A binder at this site must cover exposed hydrophobic side chains, leucine, proline and phenylalanine among them, while accommodating the lysines and acidic residues scattered around them. The site lies on an FMN reductase from Paenibacillaceae, possibly one domain of the protein, and the binder is a nanobody (VHH) of 117 residues.

Target sequence: MKMTMIVGNPKPLSKTFSFAEAALDALKQQLAEQGEQEIELVKIDLANYGTALVQWDQAVIADLIEQVAASSYLVIASPTYKATYTGLLKLFLDILPMGALHNKLVLPMMVGASPQHQLAVELHLKPVLAELGAATMSKGLYLLDTQLEGCTELINEWMAGNKALIAAFR

Starting nanobody: EVQLVESGGGLVQTGGSLRLSCTASGSISRFEAMGWYRQVPGTQYELVAGIYDGGYIYYEDSVKGRFTISRDNAKNTLYLQMNSLKPEDTGMYYCAGIDRVTDETSWGQGTQVTVSS

Co-folded model of the target and the binder:
């Protein structure tokens, strides 16, 4: 079984990456408790891919598409820029073929500076994922950038609230 | 502009230890995050360990329990203690910092770590 995280922050060392990694670890732990023994984690930080995505580098794009296709679960995370997900994440989503997220559970996450954009996951990110065929968590996770130190509890509650859905995609 | 200079790389046998240092030309308290990346030839840059404001620490799965990141604000230095080294840890190691005000990334020039079998 393969689980992949996709981080749409253009900066290295992003808090978005750390939140996504915490979610990926929590998901792995929950599935391991249900008896999954061979879980491969793939961590894709789109900060490393900006030029390739803009230029449609065929080898890089083919590899990214293959990683998505092989994944049963995808954590898709973005900082909140101008009330929505980043253009960098959209460049990644643009290279995916139609139906690329069919039969996959997507765990959509966004990180912002204040609560005023807390619906951004539902209003902006989830609709694009639905267009690509994704099933998603019943509610996406919106986190404040100040919550990094304590995020494990929030993420565990999110996973627990979706336990039956997560189990259905094994 | 803050300059980052890595040191402490070298050749070591499997099971050995190295301590990498990253010394800044100014205060490292200006960084909201600092970390170590590595590149193995023919691969992408990989975040090995990161340390963030508030004390959150990230480790890549393959180094958990073997590597320890730390920083000393008084010495303006970021450290990576690398224990139980494996040939797979071979690569060029880079220090990075994200300025909290400008959002600009500072990178070092890298230090080579080579782990022989």
């Amino acid at each position: 079984m393969k689980m992949t995280m996709i981080v749409g922050n253009p900066k290295p060392l992003s808090k978005t990456f750390s939140f996504a990694e915490a979610a990926l670890d929590a998901l792995k732990q929950q599935l391991a408790e249900q008896g999954e023994q061979e879980i491969e984690l793939v961590k894709i930080d789109l900060a490393n891919y900006g030029t390739a995505l803009v230029q449609w580098d065929q080898a890089v794009i083919a590899d990214l598409i293959e990683q998505v296709a092989a994944s049963s679960y995808l954590v898709i995370a973005s900082p909140t820029y101008k009330a929505t997900y980043t253009g960098l994440l959209k460049l990644f989503l643009d290279i995916l073929p139609m139906g690329a997220l069919h039969n996959k559970l997507v765990l959509p996450m966004m990180v912002g500076a204040s609560p005023q954009h807390q619906l951004a996951v539902e209003l902006h990110l989830k609709p694009v994922l639905a267009e690509l065929g994704a099933a998603t968590m019943s509610k996406g996770l919106y986190l404040l950038d100040t919550q990094l130190e304590g995020c494990t509890e929030l993420i565990n509650e999110w996973m627990a609230g979706n336990k039956a859905l997560i189990a259905a995609f094994r | 502009e803050v300059q980052l200079v890595e040191s402490g790389g070298g050749l070591v046998q499997t099971g050995g230890s190295l301590r990498l240092s990253c010394t800044a030309s100014g205060s490292i308290s200006r960084f909201e995050a600092m970390g170590w990346y590595r590149q193995v030839p023919g691969t992408q840059y990989e975040l090995v360990a990161g340390i963030y404001d508030g004390g959150y620490i990230y480790y890549e799965d393959s180094v958990k329990g073997r590597f320890t990141i730390s920083r000393d604000n008084a010495k303006n230095t970021l450290y990576l203690q690398m224990n139980s080294l494996k040939p797979e840890d071979t690569g060029m190691y880079y220090c990075a910092g994200i300025d909290r005000v400008t959002d600009e990334t500072s990178w070092g020039q890298g230090t080579q770590v080579t782990v022989s079998s």

Every structure and verdict here reflects how a predictive model sees the interface, and none comes from an experiment. Numbering runs sequentially along each chain, without an antibody scheme. Each mutant is made from, and compared with, the best design so far, called the reference.

Q: What happens on mutating the binder's Tyr52 to Trp, in CDR2?

A: The mutation is predicted to be severely damaging. Tyr52 rests against the target's Leu13 and Leu148 and hydrogen-bonds to Ser18, whereas the mutant cannot be placed reliably on the target. With no new contacts to inspect, the reason Trp fails in this sequence is unclear. The starting design remains the reference.

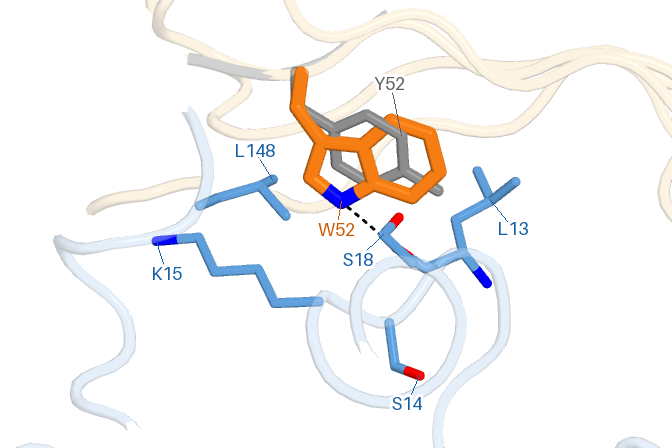
Tyr52 to Trp, with the old side chain gray, the new one orange, and target residues including Leu13, Ser18 and Leu148 blue. The close-ups each come from a single predicted structure, whose polar contacts are dashed; the text follows the consensus of the predictions, so the two can differ.

Q: How does Thr105 to Tyr, in the binder's CDR3, fare?

A: Predicted affinity is far lower. Thr105 lies against the target's Pro12, and with Tyr there no dependable binding mode emerges. A large phenol ring may not fit where a short, branched side chain meets this loop.

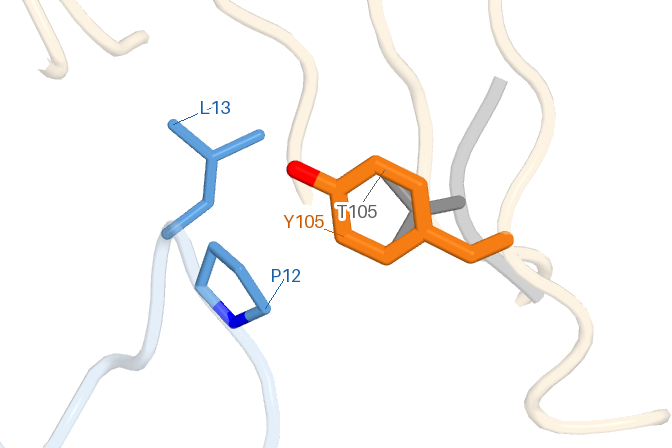
Thr105 to Tyr beside the target's Pro12 and Leu13.

Q: What follows from Asp103 to Ala, also in CDR3?

A: This is predicted to be highly damaging. Asp103 forms a salt bridge with the target's Lys11, which a methyl group cannot do, and the mutant's placement becomes uncertain. The charge pair plausibly helps hold CDR3 against the target.

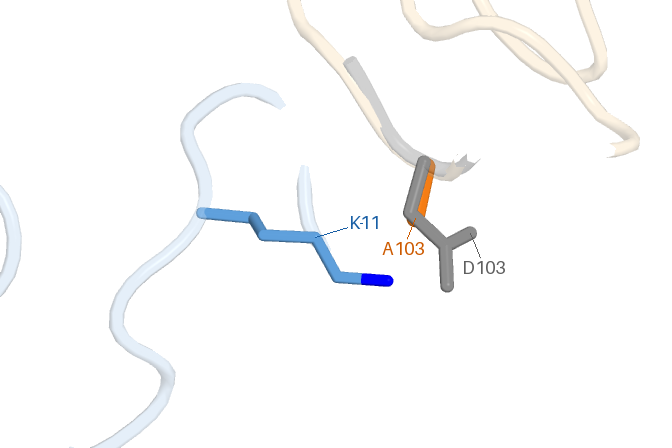
Asp103 to Ala, overlaid on the reference pose, with the target's Lys11.

Q: What does Thr105 to Val do?

A: It is predicted to be tolerated, with no clear gain, so Thr stays. Val keeps the contact with the target's Pro12. Elsewhere, the binder's Asp103 gains packing against target Lys11, while its Ile98 loses touch with Pro12. Since Val resembles Thr in shape and Tyr does not, compact size seems to matter more here than a hydroxyl.

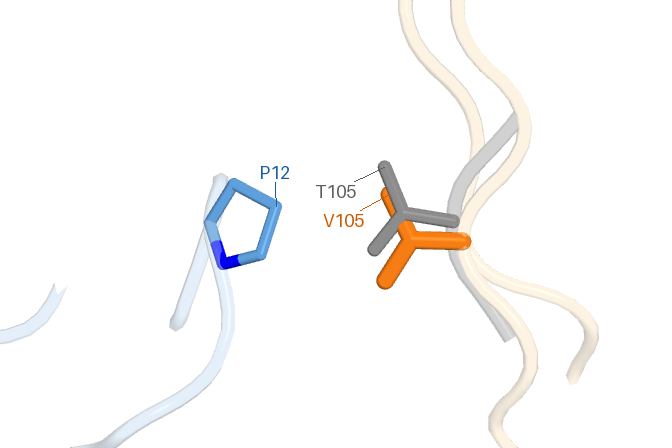
Thr105 to Val next to the target's Pro12.

Q: What is the effect of Tyr58 to Leu, in CDR2?

A: Predicted affinity falls sharply. Tyr58 leans on Phe17 and Glu21 in a target helix, and the mutant has no convincing docked arrangement. Leu is still hydrophobic, so the loss suggests a need for the reach or flat aromatic face of Tyr.

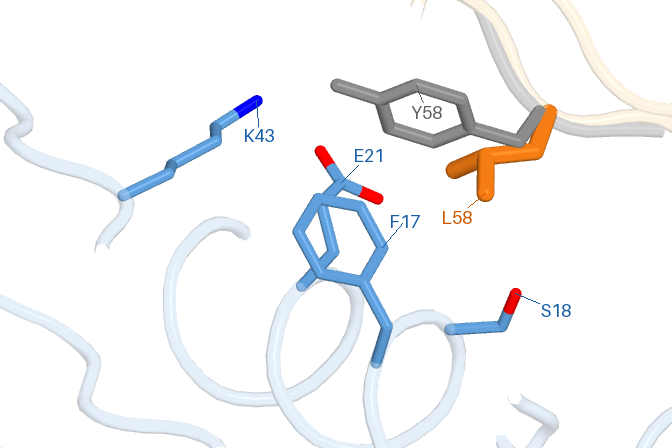
Tyr58 to Leu, overlaid on the reference pose, near the target's Phe17, Glu21 and Lys43.

Q: And Tyr56 to Ile, in the same binder loop?

A: The change is predicted to be very damaging. Tyr56 contacts the target's Ser18 and Leu148, but with Ile the complex is poorly defined. A shorter, branched side chain probably cannot span the helix and loop that carry those two residues.

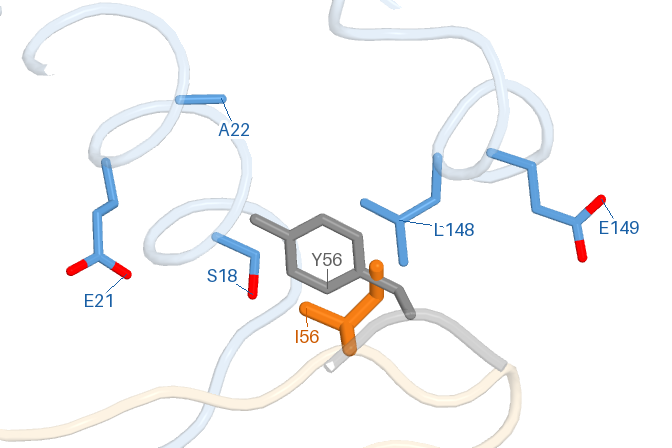
Tyr56 to Ile among the target's Ser18, Glu21, Ala22 and Leu148.

Q: How does the design respond to Ile98 to Lys, in CDR3?

A: Predicted affinity is higher, and this mutant becomes the reference. Ile98 touches the target's Pro12 and Leu13, while Lys98 keeps only Leu13. The methylene chain of Lys can cover a hydrophobic neighbour while its charged tip stays in water, which may suit this spot. No new salt bridge or hydrogen bond appears, however, so the contacts do not explain the gain.

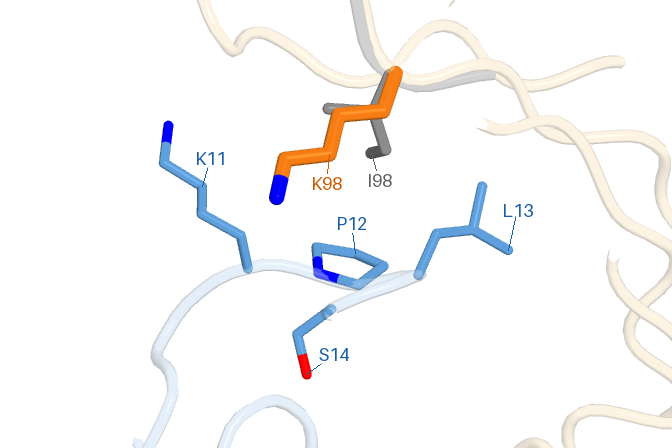
Ile98 to Lys along the target's Lys11, Pro12, Leu13 and Ser14.

Q: With Lys98 carried forward, what comes of Ala96 to Phe, in CDR3?

A: It is predicted to be strongly damaging. Ala96 only grazes the target's Leu13, and the Phe mutant finds no credible position. Slight contact need not mean spare room: the ring may crowd Leu13 or the binder's own side chains.

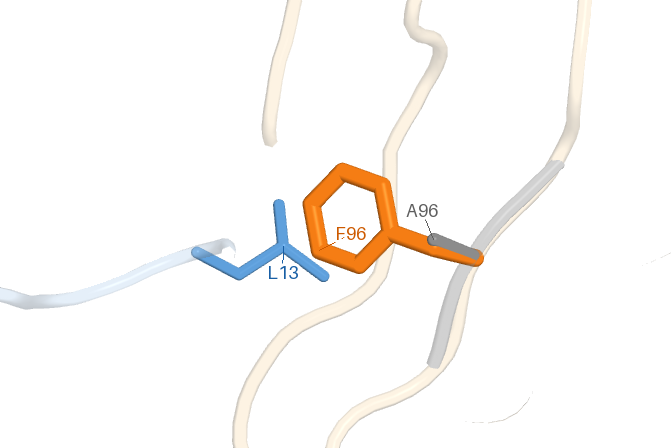
Ala96 to Phe, overlaid on the reference pose, with the target's Leu13.

Q: What about the binder's Tyr52 to Phe?

A: Predicted affinity is essentially unchanged, and the reference keeps Tyr. In this background Tyr52 contacts the target's Leu13, Lys15 and Leu148 and hydrogen-bonds to Ser18. Phe retains both leucines but gives up Lys15 and the hydrogen bond. The ring's contact with the leucines therefore appears to do most of the work.

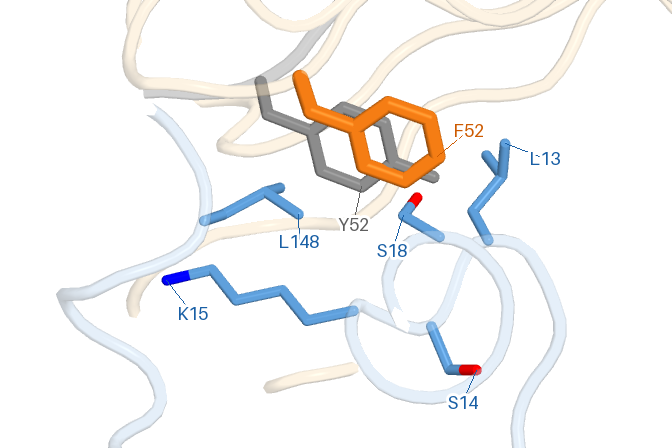
Tyr52 to Phe amid the target's Leu13, Lys15, Ser18 and Leu148.

Q: How does Gly54 to His, in CDR2, turn out?

A: The mutant has much lower predicted affinity. Gly54 just brushes the target's Glu149, and with His no trustworthy complex is obtained. Glycine allows backbone turns that other residues resist, so His may distort the loop, though the contacts cannot establish this.

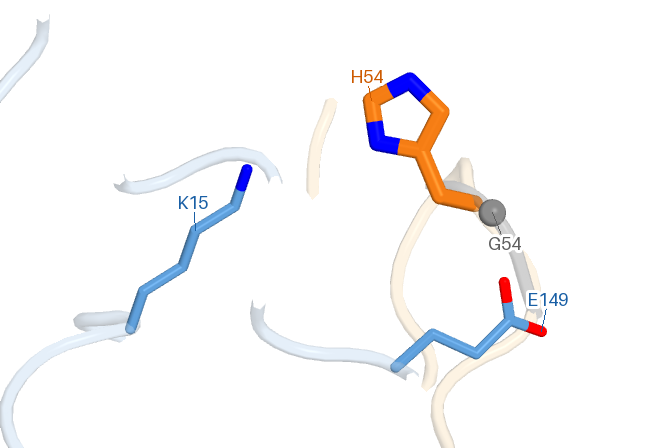
Gly54 to His, overlaid on the reference pose, near the target's Lys15 and Glu149.

Q: What results from the binder's Tyr52 to Met?

A: Met is predicted to be severely damaging. The contacts of Tyr with the target's Leu13, Lys15, Ser18 and Leu148 give way to an unresolved interface. Given that Phe is tolerated, hydrophobicity alone seems insufficient, and a flexible chain may be a poor substitute for a rigid ring.

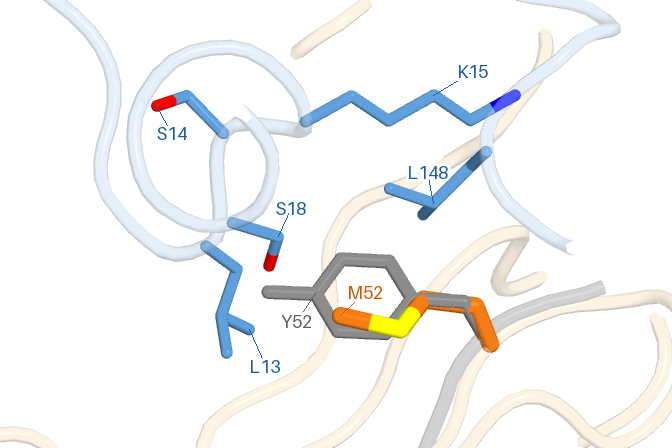
Tyr52 to Met, overlaid on the reference pose, with the target's Leu13, Ser18 and Leu148.

Q: What does Gly55 to Ala, in CDR2, change?

A: It lowers predicted affinity greatly. Gly55 makes only glancing contact with the target's Glu149, yet one added methyl leaves the binding mode in doubt. Backbone strain or tight space in the loop is a likelier cause than a lost contact.

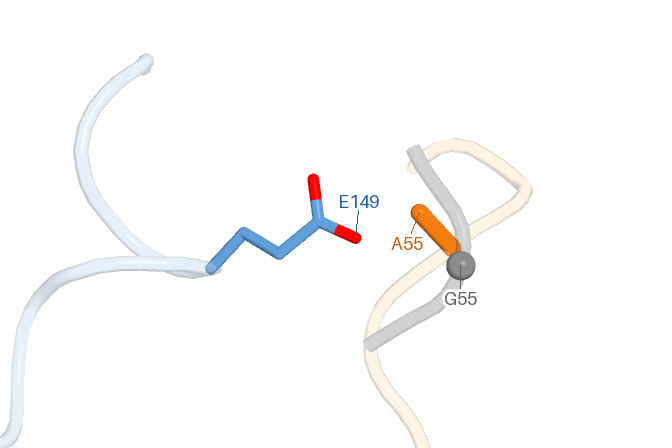
Gly55 to Ala, overlaid on the reference pose, beside the target's Glu149.

Q: What happens with Tyr52 to Trp in the present reference, which carries Lys98?

A: The mutation is predicted to be advantageous, and Trp52 joins Lys98 in the new reference. Trp keeps the target's Leu13 and Leu148, drops Lys15, and adds packing against Phe17 and Ser18. Its hydrogen bond goes to the backbone of Leu13 in place of Ser18. Nearby, the binder's Tyr56 gains hydrogen bonds to target Glu21 and the Ala22 backbone, and also rests on Ala22. The binder's Asp61 no longer sits close to the like charge of Glu21.

The broad indole, with its NH donor, plausibly covers this hydrophobic patch more fully. Yet the same mutation is predicted to be severely damaging alongside Ile98. Its effect thus depends on position 98, through a link the contacts do not reveal.

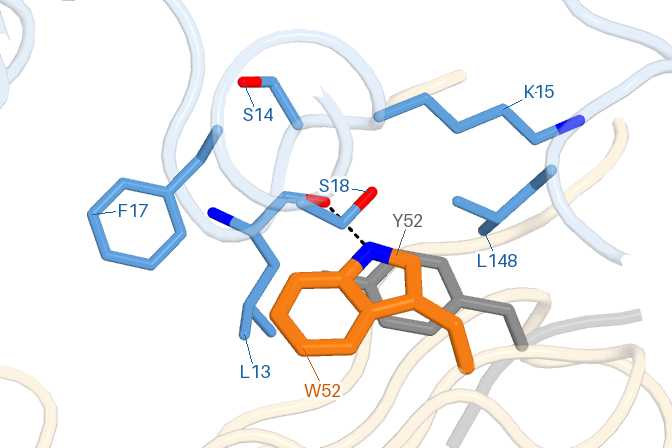
Tyr52 to Trp among the target's Leu13, Phe17, Ser18 and Leu148.

Q: How does the binder's Trp52 to Ser compare?

A: Predicted affinity is far lower. Trp52 covers the target's Leu13, Phe17, Ser18 and Leu148, and the Ser mutant cannot be docked with confidence. Ser can donate a hydrogen bond, but it is presumably too small to shield this surface.

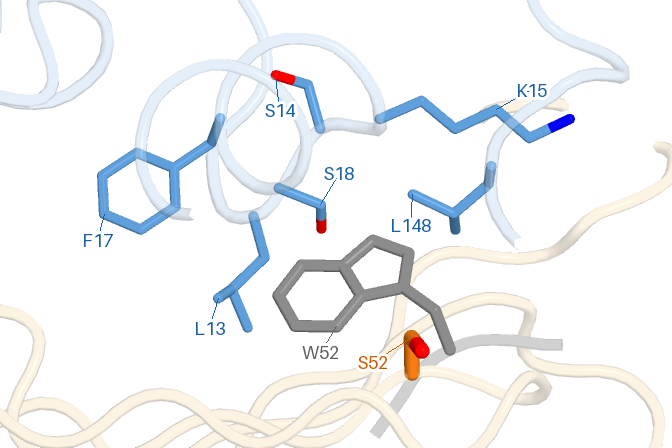
Trp52 to Ser with the target's Leu13, Phe17, Ser18 and Leu148.

Q: And Trp52 to Lys?

A: Lys is predicted to be highly damaging. No reliable interface replaces the indole's packing and its bond to the target's Leu13 backbone. Lys has length but no flat face, and it would probably bring a charge into a hydrophobic patch near the target's Lys15.

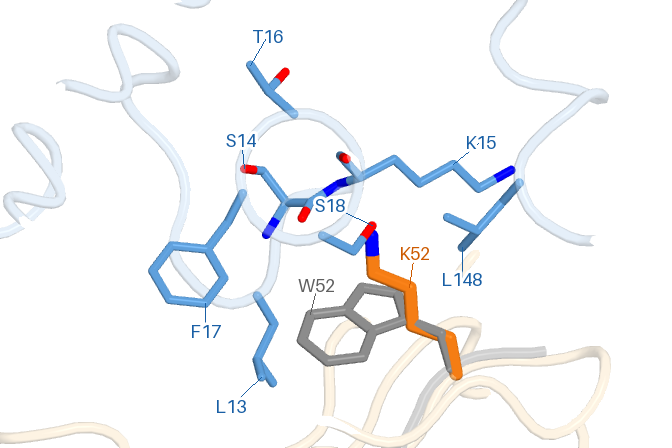
Trp52 to Lys, overlaid on the reference pose, near the target's Leu13, Lys15, Phe17 and Leu148.

Q: What is the consequence of the binder's Tyr56 to Leu?

A: Predicted affinity is lower. Tyr56 now lies against the target's Ser18, Ala22 and Leu148, with hydrogen bonds to Glu21 and the backbones of Ser18 and Ala22. Leu keeps only the packing against Ser18, and the binder's Trp52 loses Leu148 as well. Together with the Ile result, this suggests that an aliphatic side chain lacks the reach and polar tip this position uses.

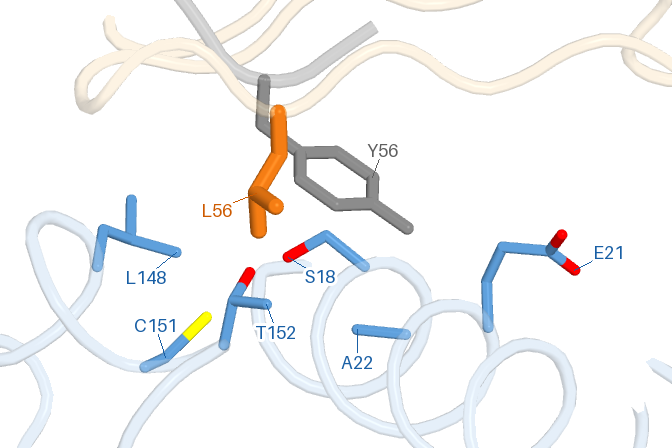
Tyr56 to Leu beside the target's Ser18, Glu21, Ala22 and Leu148.

Q: How does Glu32 to Gln, in CDR1, fare?

A: It is predicted to be very damaging. Glu32 scarcely reaches the target's Lys15, but the mutant has no well-defined placement. Gln preserves the shape and removes the charge, so a longer-range attraction to Lys15 may matter. Direct contact alone does not account for so large an effect.

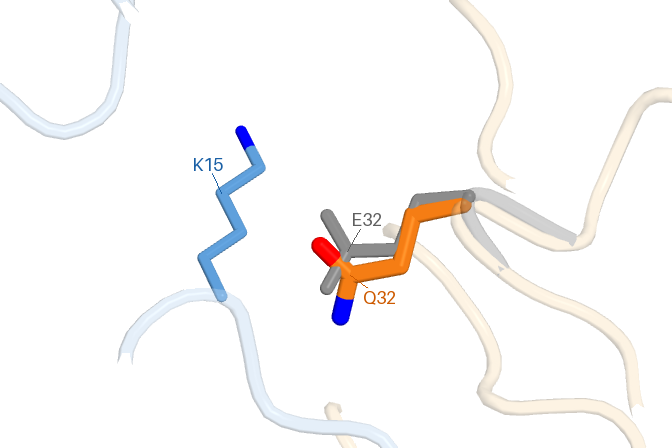
Glu32 to Gln, overlaid on the reference pose, with the target's Lys15.

Q: What follows from the binder's Tyr58 to Glu?

A: Predicted affinity drops steeply. Tyr58 sits against the target's Phe17, Glu21 and Lys43, and the Glu mutant yields no convincing complex. Although Glu might pair with Lys43, it could also repel Glu21. Because neutral Leu fails too, loss of the ring is the simplest shared explanation.

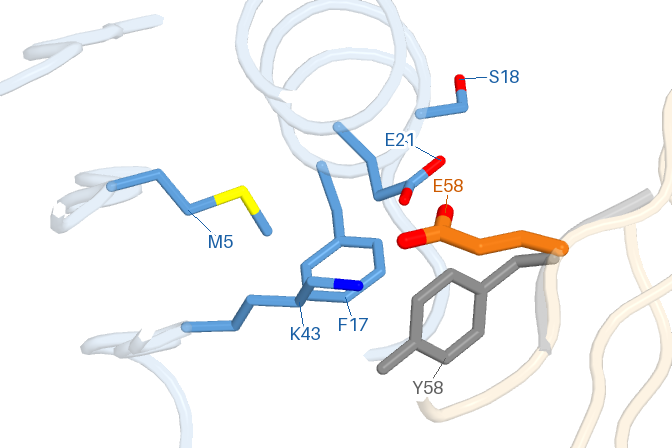
Tyr58 to Glu, overlaid on the reference pose, near the target's Phe17, Glu21 and Lys43.

The best design overall carries Ile98 to Lys and Tyr52 to Trp. Its predicted affinity is far higher than that of the starting nanobody, and its interface is modelled with moderate confidence.

Final nanobody: EVQLVESGGGLVQTGGSLRLSCTASGSISRFEAMGWYRQVPGTQYELVAGIWDGGYIYYEDSVKGRFTISRDNAKNTLYLQMNSLKPEDTGMYYCAGKDRVTDETSWGQGTQVTVSS

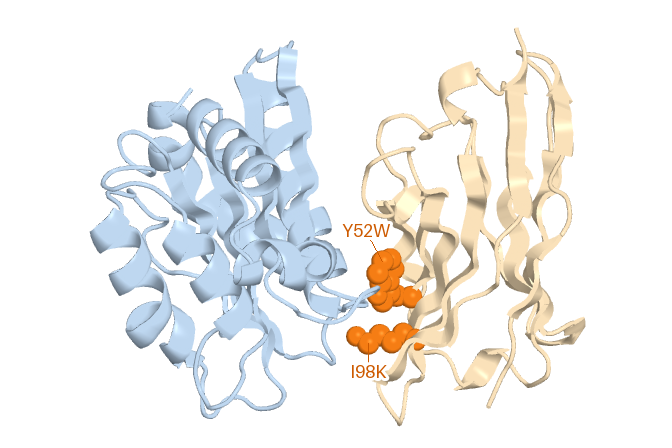
The whole final complex, with the target pale blue, the binder pale orange, and the side chains that differ from the start as orange spheres.

Against this target, the predictions favor three aromatic side chains in the binder's CDR2. Position 52 needs a ring over the target's Leu13 and Leu148: with Lys98 present, Tyr and Phe are comparable and Trp does best. Tyr56 supplies packing and hydrogen bonds along the target helix, and Tyr58 covers its Phe17 and Glu21.

In CDR3, the predictions favor Lys98 beside target Leu13, a compact Thr or Val at 105 against target Pro12, and an acid near target Lys11. That salt bridge comes from Asp103 at the start and Glu104 in the final model. The binder's framework residues Tyr37, Leu47 and Trp107 complete the hydrophobic cover, and its Asp61 pairs with target Lys43, though no mutant tests these.

The changes the predictions disfavor are replacing the CDR2 rings with aliphatic, small or charged side chains, putting large rings at 96 or 105, substituting Gly54 or Gly55, neutralizing Glu32 or Asp103, and introducing Trp52 while position 98 is still Ile.